The target is a bacterial GCN5-like N-acetyltransferase: MPDMLVKLYDLPDNGALLERLRGEGITVKRAMTGDKQAIVDFVGHHFTDSWRNECETAFSPLPVHCYIAVKEGSVIGFACHDVVMKNFFGPTGVLDDYRGLGIGKALLLECLSAMRQNGYGYAIIGWVEDALPFYEKCVGAIAIPDSFPGVFRDMIKLG

The starting binder is an antibody Fv: VH: QVQLQQPGAELVKPGASVKLSCKASGYSLLKGYMNWVKQRPGQGLEWIGNIDPEYDYTHYNEKFKNKATLTVDTSSSTAYMQLSSLTSDDSAVYYCANGPRDFDYWGQGTLVTVSA VL: DIVMTQAAPSVPVTPGESVSISCRSSKSLDRYRSIIKLYWFLQRPGQSPQLLIYRVSRRASGVPDRFSGSGSGTAFTLRISRVEAEDVGVYYCLQDDDGIATFGAGTKLELK

Folding the sequences together gives this model.
């Protein structure tokens, strides 16, 4: 289960996908600080406490390091950057019922575009597990050899 | 109306191959992995493998790695499992399962009978 | 491969009783930073399997709240409160570890 490298100078355009999602009533946008509790609770309820902790730190910097997908006033997906470590993409998740619509790709590209605008040349995707084909096909991500557990070995439960 | 449609039965000869179909209707099969499951008469469930219909990525139970080949045709909303070099041990009901939690919806199963 | 063990091949029950069905994995399913993909299914006689529980404790759509799941590490439990006649069948657990899934052998719920 390797970490992955993304060349931020080769990102595909997100405009057509965002427009299609908006036509389906789905808005992808940077989170605002006023929505912090709702988003953090969404992540903890639908995913993991680890991701809740990481998502919460996305609301300390300005601009906020979290993007969300919203439909009918409800959060249905999220993605963060620079919260696991500097230069990392993640965590990210989309509600099961909204999979297969390209929401995860849209969130990924918005976060990576924001990272490029912040001056990064490359980004790291950590703890990929079985999502490797998604990142390869969406953004041309390249597996980093011998990267597991990698930087995560310093976490209390892996050391 | 969400549905996974499988043919009811297939009669095949030993040594032949069979290609089983599983057609999704009423929802997008892209919502999750398409899983295939074997059940011999009077026996439990055995997971064969799955395929990600969007990214065409497969996982196989090691036991079935050289027996089953999983494919998907997203334009027809149909997943396929080819079973090769059939023997009497391959006589079973074969289910497909899919959905946002990967196992939400189940086909009714195809009874494969391998008989001379 | 992870082996899933359902030690009881059958569990007798009287309607109205509560019952628990156990499932154990050969290694911990705890996933640091990841969701535990542990499922429970019911297969009624002559029918396809039906998803009851996903992610250890989440009920699938349409599943009554008398079904609940719990567990962590290597030990997982499906609890059925106030068993009804329609709950008779074989219960399977399934784990998914990095895309590779394994069923338990099943536990048959029978009326006494």
């Amino acid at each position: 289960m390797p970490d992955m490298l993304v060349k931020l100078y080769d990102l595909p355009d997100n405009g057509a996908l965002l427009e299609r999602l908006r036509g389906e009533g789905i808005t992808v946008k940077r989170a605002m600080t006023g929505d912090k509790q709702a988003i953090v609770d969404f992540v903890g309820h639908h995913f993991t406490d680890s991701w809740r902790n990481e998502c919460e730190t996305a609301f300390s910097p300005l601009p906020v390091h979290c993007y969300i997908a919203v439909k009918e006033g409800s959060v249905i997906g999220f993605a963060c950057h620079d919260v696991v470590m500097k230069n990392f993409f993640g965590p990210t998740g989309v509600l099961d019922d909204y999979r297969g619509l390209g929401i995860g790709k849209a969130l990924l590209l918005e976060c990576l575009s924001a990272m490029r605008q912040n001056g990064y040349g490359y980004a790291i995707i950590g703890w990929v597990e079985d999502a490797l084909p998604f990142y390869e096909k969406c953004v041309g991500a390249i597996a980093i050899p011998d990267s597991f557990p990698g930087v995560f070995r310093d976490m209390i439960k892996l050391g | 109306q969400v549905q996974l449609q499988q043919p009811g039965a297939e009669l095949v000869k030993p040594g032949a191959s069979v290609k089983l179909s599983c057609k999704a209707s009423g929802y997008s099969l892209l919502k999750g992995y398409m899983n295939w499951v074997k059940q011999r008469p009077g026996q439990g469930l055995e997971w064969i493998g799955n395929i990600d219909p969007e990214y065409d990525y497969t996982h196989y139970n090691e036991k079935f790695k050289n027996k089953a080949t999983l494919t998907v045709d997203t334009s027809s909303s149909t997943a396929y499992m080819q079973l090769s070099s059939l023997t009497s041990d391959d006589s079973a009901v074969y289910y497909c399962a899919n959905g946002p939690r990967d196992f939400d919806y189940w086909g009714q199963g195809t009874l494969v009978t391998v008989s001379a | 491969d992870i082996v899933m063990t359902q030690a009881a091949p059958s569990v007798p029950v009287t309607p109205g009783e509560s019952v628990s069905i156990s499932c154990r994995s050969s290694k911990s399913l705890d996933r640091y930073r990841s969701i535990i993909k542990l499922y429970w299914f019911l297969q009624r006689p002559g029918q396809s399997p039906q998803l009851l529980i996903y992610r250890v404790s989440r009920r699938a759509s349409g599943v009554p709240d008398r079904f609940s799941g719990s567990g962590s590490g290597t030990a997982f439990t499906l609890r059925i409160s106030r068993v009804e006649a329609e709950d008779v069948g074989v219960y399977y657990c399934l784990q998914d570890d990095d895309g590779i899934a394994t069923f338990g052998a099943g536990t048959k719920l029978e009326l006494k």

All structures and binding effects here are inferred by computation, not observed. Numbering is sequential along each chain. Binder residues carry VH or VL, and unprefixed residues belong to the target.

The VH loops face the target loop around D96, D97 and R99 and the helix bearing P133, F134 and K137. VL CDR-L1 reaches F47, W51, E54, W127 and E129. Each round modifies the template, the best design so far.

## Round 1: around the D96 loop

The VH L30Y/VH D102L/VL Y54D variant's predicted affinity falls sharply. No reliable pose emerges, so only the old contacts offer clues. VH L30 in CDR-H1 grazes G100, and framework VL Y54 grazes D96. VH D102 in CDR-H3 forms a salt bridge with R99, which leucine cannot make, while the new VL aspartate may repel D96.

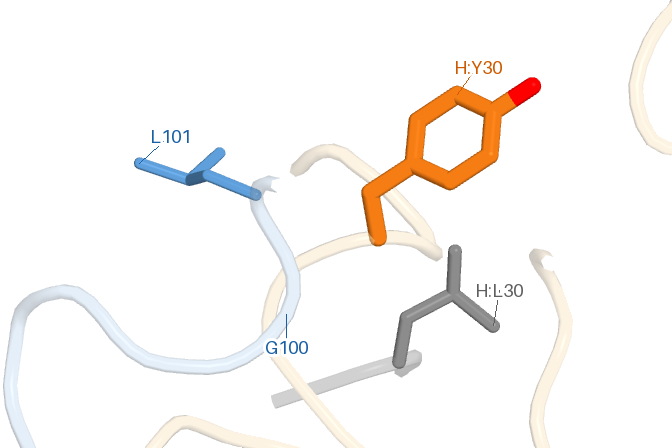
VH L30Y near target G100 and L101, with the old side chain gray, the new one orange and target residues blue. Only one of the repeated predictions is pictured each time, with dashes for its possible hydrogen bonds; the text follows the consensus of the predictions, so the two can differ.

## Round 2: CDR-H2 and CDR-L1

Carrying VH Y55E/VL Y32S/VL R33Y, the modelled complex appears far less stable than the template's. Its arrangement is uncertain. Originally, VH Y55 rests against F134 and K137, VL Y32 covers M155, K157 and L158, and VL R33 pairs with E54. Removing two rings and a positive charge together probably costs too much.

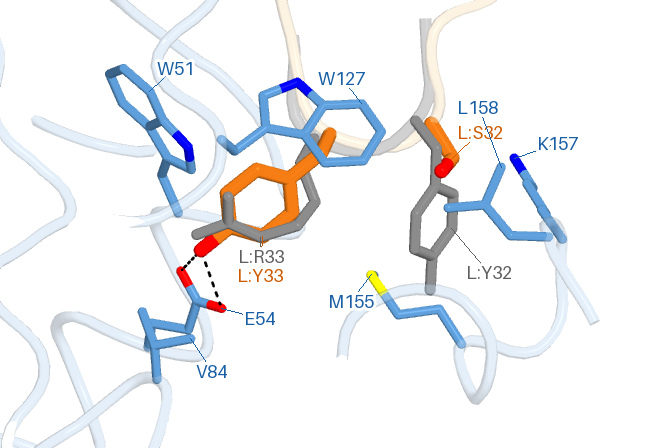
VL R33Y and VL Y32S near target W51, E54, W127, M155 and L158.

## Round 3: CDR-H1 and CDR-H2

Relative to the template, VH L29I/VH Y57F is predicted to favor complex formation. Neither residue at VH 29 touches the target steadily, and both rings at VH 57 lie against P133. Phenylalanine may suit this nonpolar neighbor because it has no hydroxyl to desolvate, but the unchanged contacts do not explain the gain. Both substitutions enter the template.

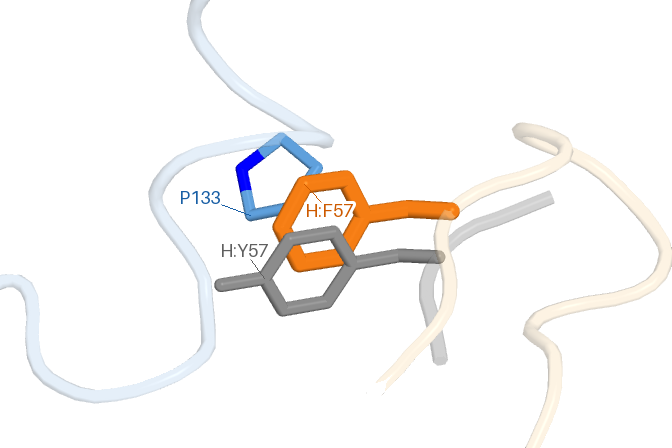
VH Y57F beside target P133.

## Round 4: CDR-L1 and CDR-L3

The pair VL Y32H/VL G99R underperforms the template in the prediction. VL Y32 contacts K157, whereas histidine also reaches M155 and L158 and hydrogen-bonds to the K157 backbone. The new VL arginine forms a salt bridge with D130, which glycine only brushes, but approaches the target's R99. Repulsion, or the loss of glycine's flexibility, may outweigh the added contacts.

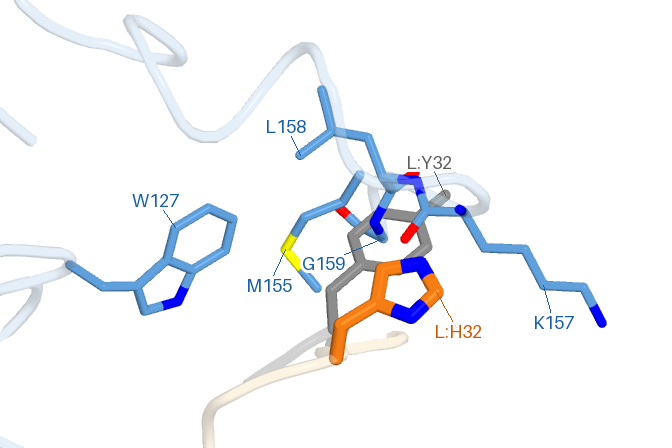
VL Y32H near target M155, K157 and L158.

## Round 5: CDR-H1 and CDR-L1

Following VH K31Q/VL R31L/VL S34T, the target is expected to be bound better. VH Q31 keeps lysine's hydrogen bond to the D97 backbone, though not the one to R99. VL L31 exchanges a salt bridge with E129 for packing against W127. VL T34 preserves serine's hydrogen bonds to W127 and E129 and also packs against E129. Added nonpolar surface plausibly suits this tryptophan-centered patch, although no substitution is tested alone. All three carry forward.

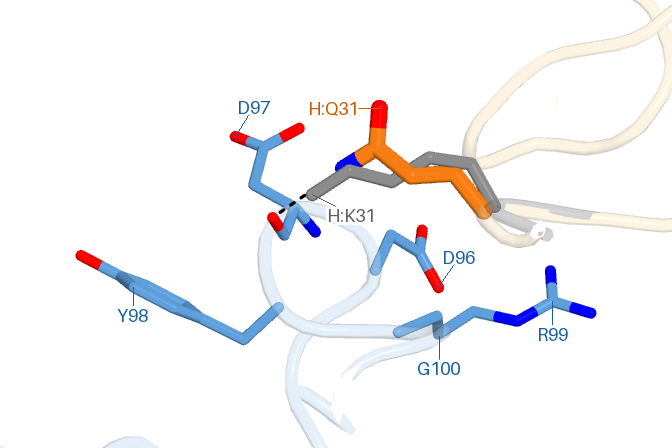
VH K31Q beside target D96, D97 and R99.

## Round 6: neighbors in CDR-H2

The computed affinity of VH E54V/VH Y55F decreases greatly. Valine loses glutamate's contact with G100. Phenylalanine stays against F134 but shifts from C138 toward P133 and K137, giving up tyrosine's backbone hydrogen bond to K137. The VH D56 bond to K137 and the VH D102 salt bridge with R99 also disappear, suggesting that these less polar residues reseat the loop.

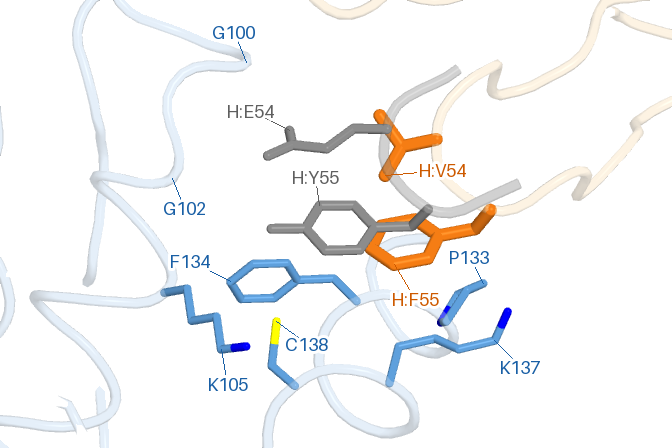
VH Y55F and VH E54V near target G100, F134, K137 and C138.

## Round 7: VH 33 and VL 30

With VH Y33N/VL D30L, the complex appears less stable in the model. VH Y33 in CDR-H1 lightly touches R99 and D130, and asparagine reaches only R99. VL L30 loses aspartate's glancing contact with G159. These small changes explain little, but CDR-H2 also loses contacts with G100 and K137, so the effect may be indirect.

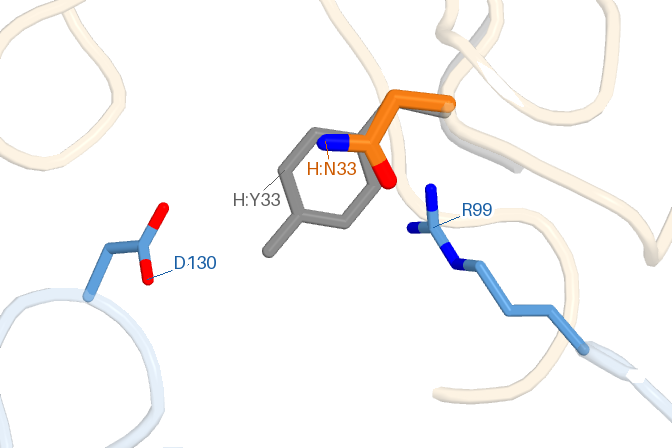
VH Y33N near target R99 and D130.

## Round 8: position 33 of each chain

Against the template, VH Y33A/VL R33Y is predicted to disfavor complex formation strongly. Alanine leaves the target altogether. VL Y33 spreads onto F152 and M155, but replaces arginine's salt bridge with E54 by a hydrogen bond. VH gains salt bridges with R99 while losing bonds to K137. Broader packing seems insufficient to offset the missing charge, the truncation, or both.

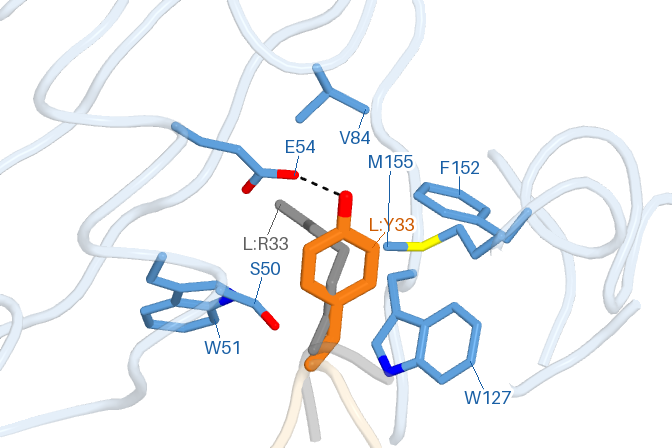
VL R33Y among target W51, E54, W127, F152 and M155.

## Round 9: VH 55, VH 57 and VL 33

The set VH Y55R/VH F57V/VL R33P falls far below the template in predicted binding. The model cannot place this variant with confidence. Both CDR-H2 rings that meet the P133–C138 helix are gone, and the new arginine may repel K137. VL P33 cannot pair with E54 and lacks a backbone NH for hydrogen bonding.

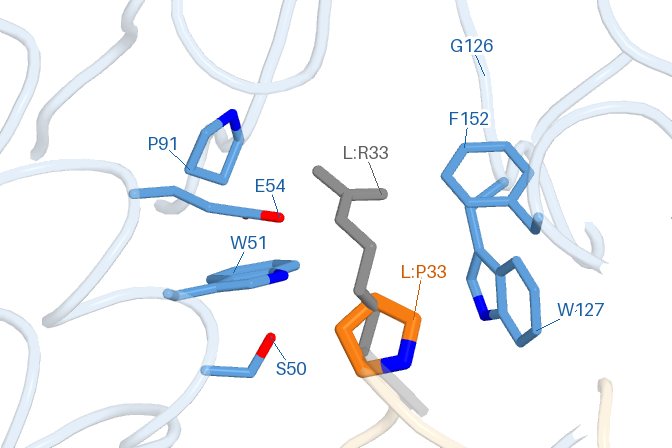
VL R33P near target S50, W51, E54 and W127.

## Round 10: VH 55 and VL 34

After VH Y55F/VL T34P, the target is expected to be bound much worse. No dependable pose is found. Proline removes the threonine hydroxyl at a position that bonds to W127 and E129, and may distort CDR-L1. VH Y55F accompanies a second large loss, hinting that a polar group on this ring matters, although its partners could be responsible.

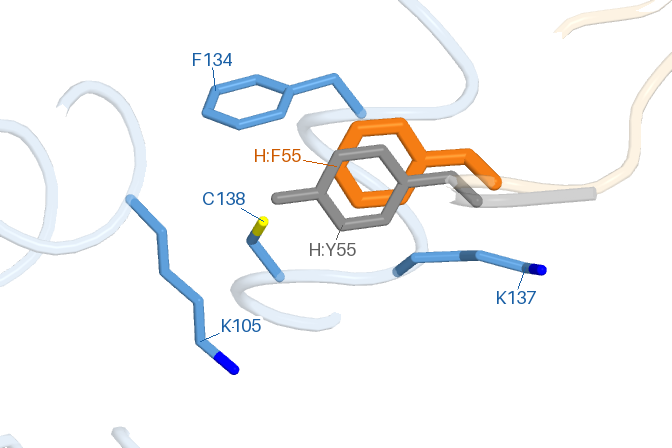
VH Y55F near target F134, K137 and C138.

## Round 11: CDR-H2 and CDR-H3

Predicted affinity drops steeply for VH F57Y/VH R101H. The restored tyrosine still meets P133. VH R101 forms salt bridges with both D96 and D97, whereas the shorter, mostly neutral histidine only touches and hydrogen-bonds to D96. Leaving this acidic pair without its countercharge is the likeliest cost.

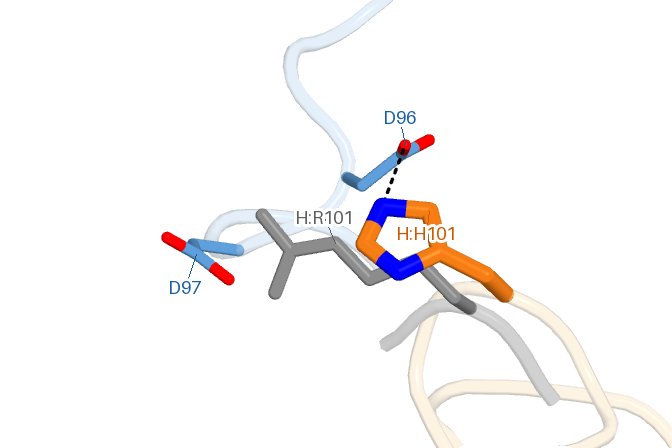
VH R101H beside target D96 and D97.

## Round 12: VH 33 and VL 32

Carrying VH Y33R/VL Y32Q, the computed complex appears more stable. VH R33 turns a marginal contact with D130 into a salt bridge, despite nearby R99. Neither asparagine nor alanine offers that reach or charge. VL Q32 gives up tyrosine's contacts with E54 and W127, retains M155 packing and the main-chain bond with L158, and bonds to S50 through its backbone. Neighboring VL R33 now lies against S50, F152 and M155, perhaps using the freed space. The template adopts both substitutions.

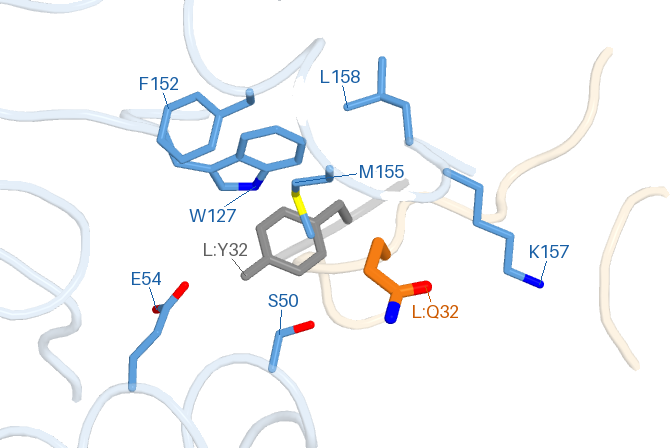
VL Y32Q near target S50, E54, M155 and L158.

## Round 13: VH 30, VH 57 and VL 32

Relative to this template, VH L30I/VH F57Y/VL Q32Y seems to disfavor complex formation in the model. Isoleucine meets G100 as leucine does. VH Y57 keeps P133 but loses F134, and VH E54 releases G100 and G102. VL Y32 makes more contacts than glutamine, including a hydrogen bond to E54, yet these do not rescue the variant. A poorer CDR-H2 fit may be responsible.

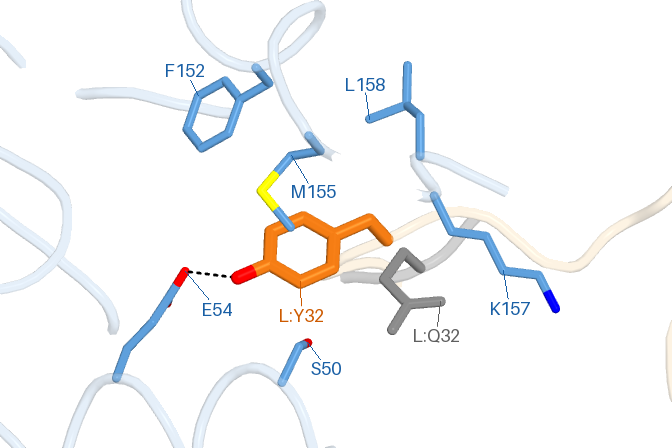
VL Q32Y near target S50, E54, F152, M155 and L158.

## Round 14: VH 57, VL 31 and VL 35

The combination VH F57M/VL L31W/VL I35E trails the template by a wide predicted margin. Methionine holds P133 but not F134, and VH contacts with G100 and G102 vanish. VL W31 extends from W127 to F148 and L158. VL E35 puts a carboxylate against F47, where isoleucine offers a hydrophobic surface, probably incurring a desolvation penalty.

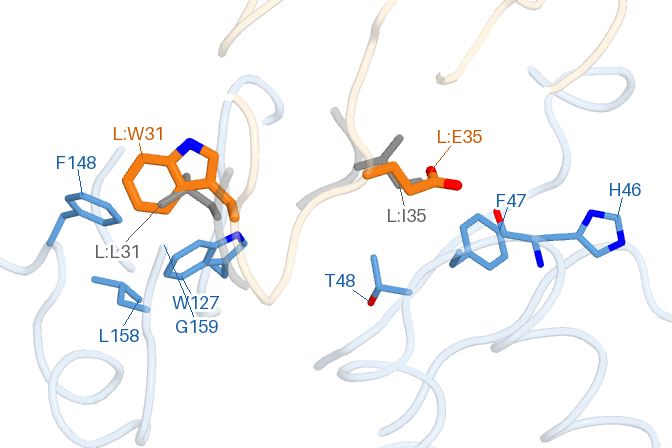
VL L31W and VL I35E near target F47, W127, F148 and L158.

## Round 15: VH 55 and VL 31

Following VH Y55W/VL L31W, the target is expected to be bound about as well as by the template. VH W55 preserves tyrosine's contacts with F134, K137 and C138 and adds K105. VL W31 reaches F148, L158 and G159 beyond W127. Both large rings seem tolerated, which points suspicion at the other substitutions in round 14, but their extra surface brings no net gain. The template stands.

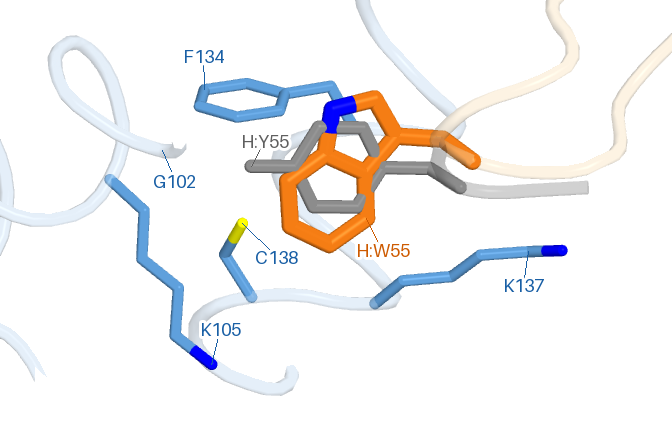
VH Y55W near target K105, F134, K137 and C138.

## What the target wants

The best design comes from round 12 and is predicted to bind far better than the starting Fv. It carries VH L29I/K31Q/Y33R/Y57F and VL R31L/Y32Q/S34T: VH: QVQLQQPGAELVKPGASVKLSCKASGYSILQGRMNWVKQRPGQGLEWIGNIDPEYDFTHYNEKFKNKATLTVDTSSSTAYMQLSSLTSDDSAVYYCANGPRDFDYWGQGTLVTVSA VL: DIVMTQAAPSVPVTPGESVSISCRSSKSLDLQRTIIKLYWFLQRPGQSPQLLIYRVSRRASGVPDRFSGSGSGTAFTLRISRVEAEDVGVYYCLQDDDGIATFGAGTKLELK

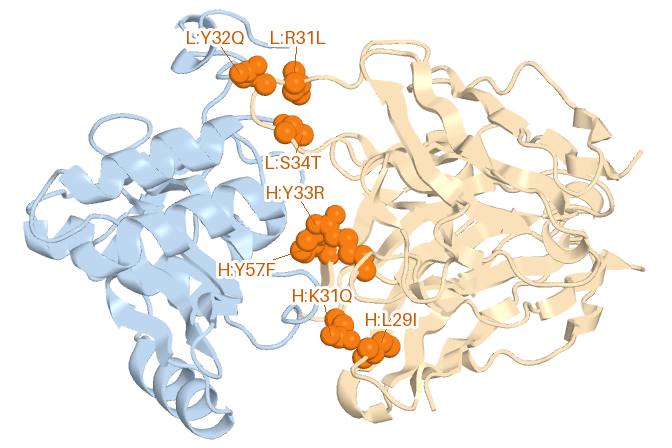
The final complex, with the target pale blue, the binder pale orange and side chains that differ from the start as orange spheres.

Because substitutions come in groups, individual preferences remain inferences. The predictions favor complementary charges: VH R101 against D96 and D97, VH D102 against R99, VH R33 against D130, and VL R33 against E54. The unvaried VL K37 and VL R55 add salt bridges with D130 and D96.

Along the P133–C138 helix, they favor tyrosine or tryptophan at VH 55 and phenylalanine at VH 57, with VH E54 reaching G100 and G102. VH Q31 supplies a neutral hydrogen bond to D97. CDR-L1 fares best with a hydrophobic VL 31 on W127, glutamine at VL 32, threonine at VL 34 and isoleucine at VL 35 against F47.

The predictions argue against neutralizing the paired charges, shortening VH 33, introducing proline at VL 33 or VL 34, and placing charge at VH 55 or VL 35. Additional contacts alone are a poor guide to improvement.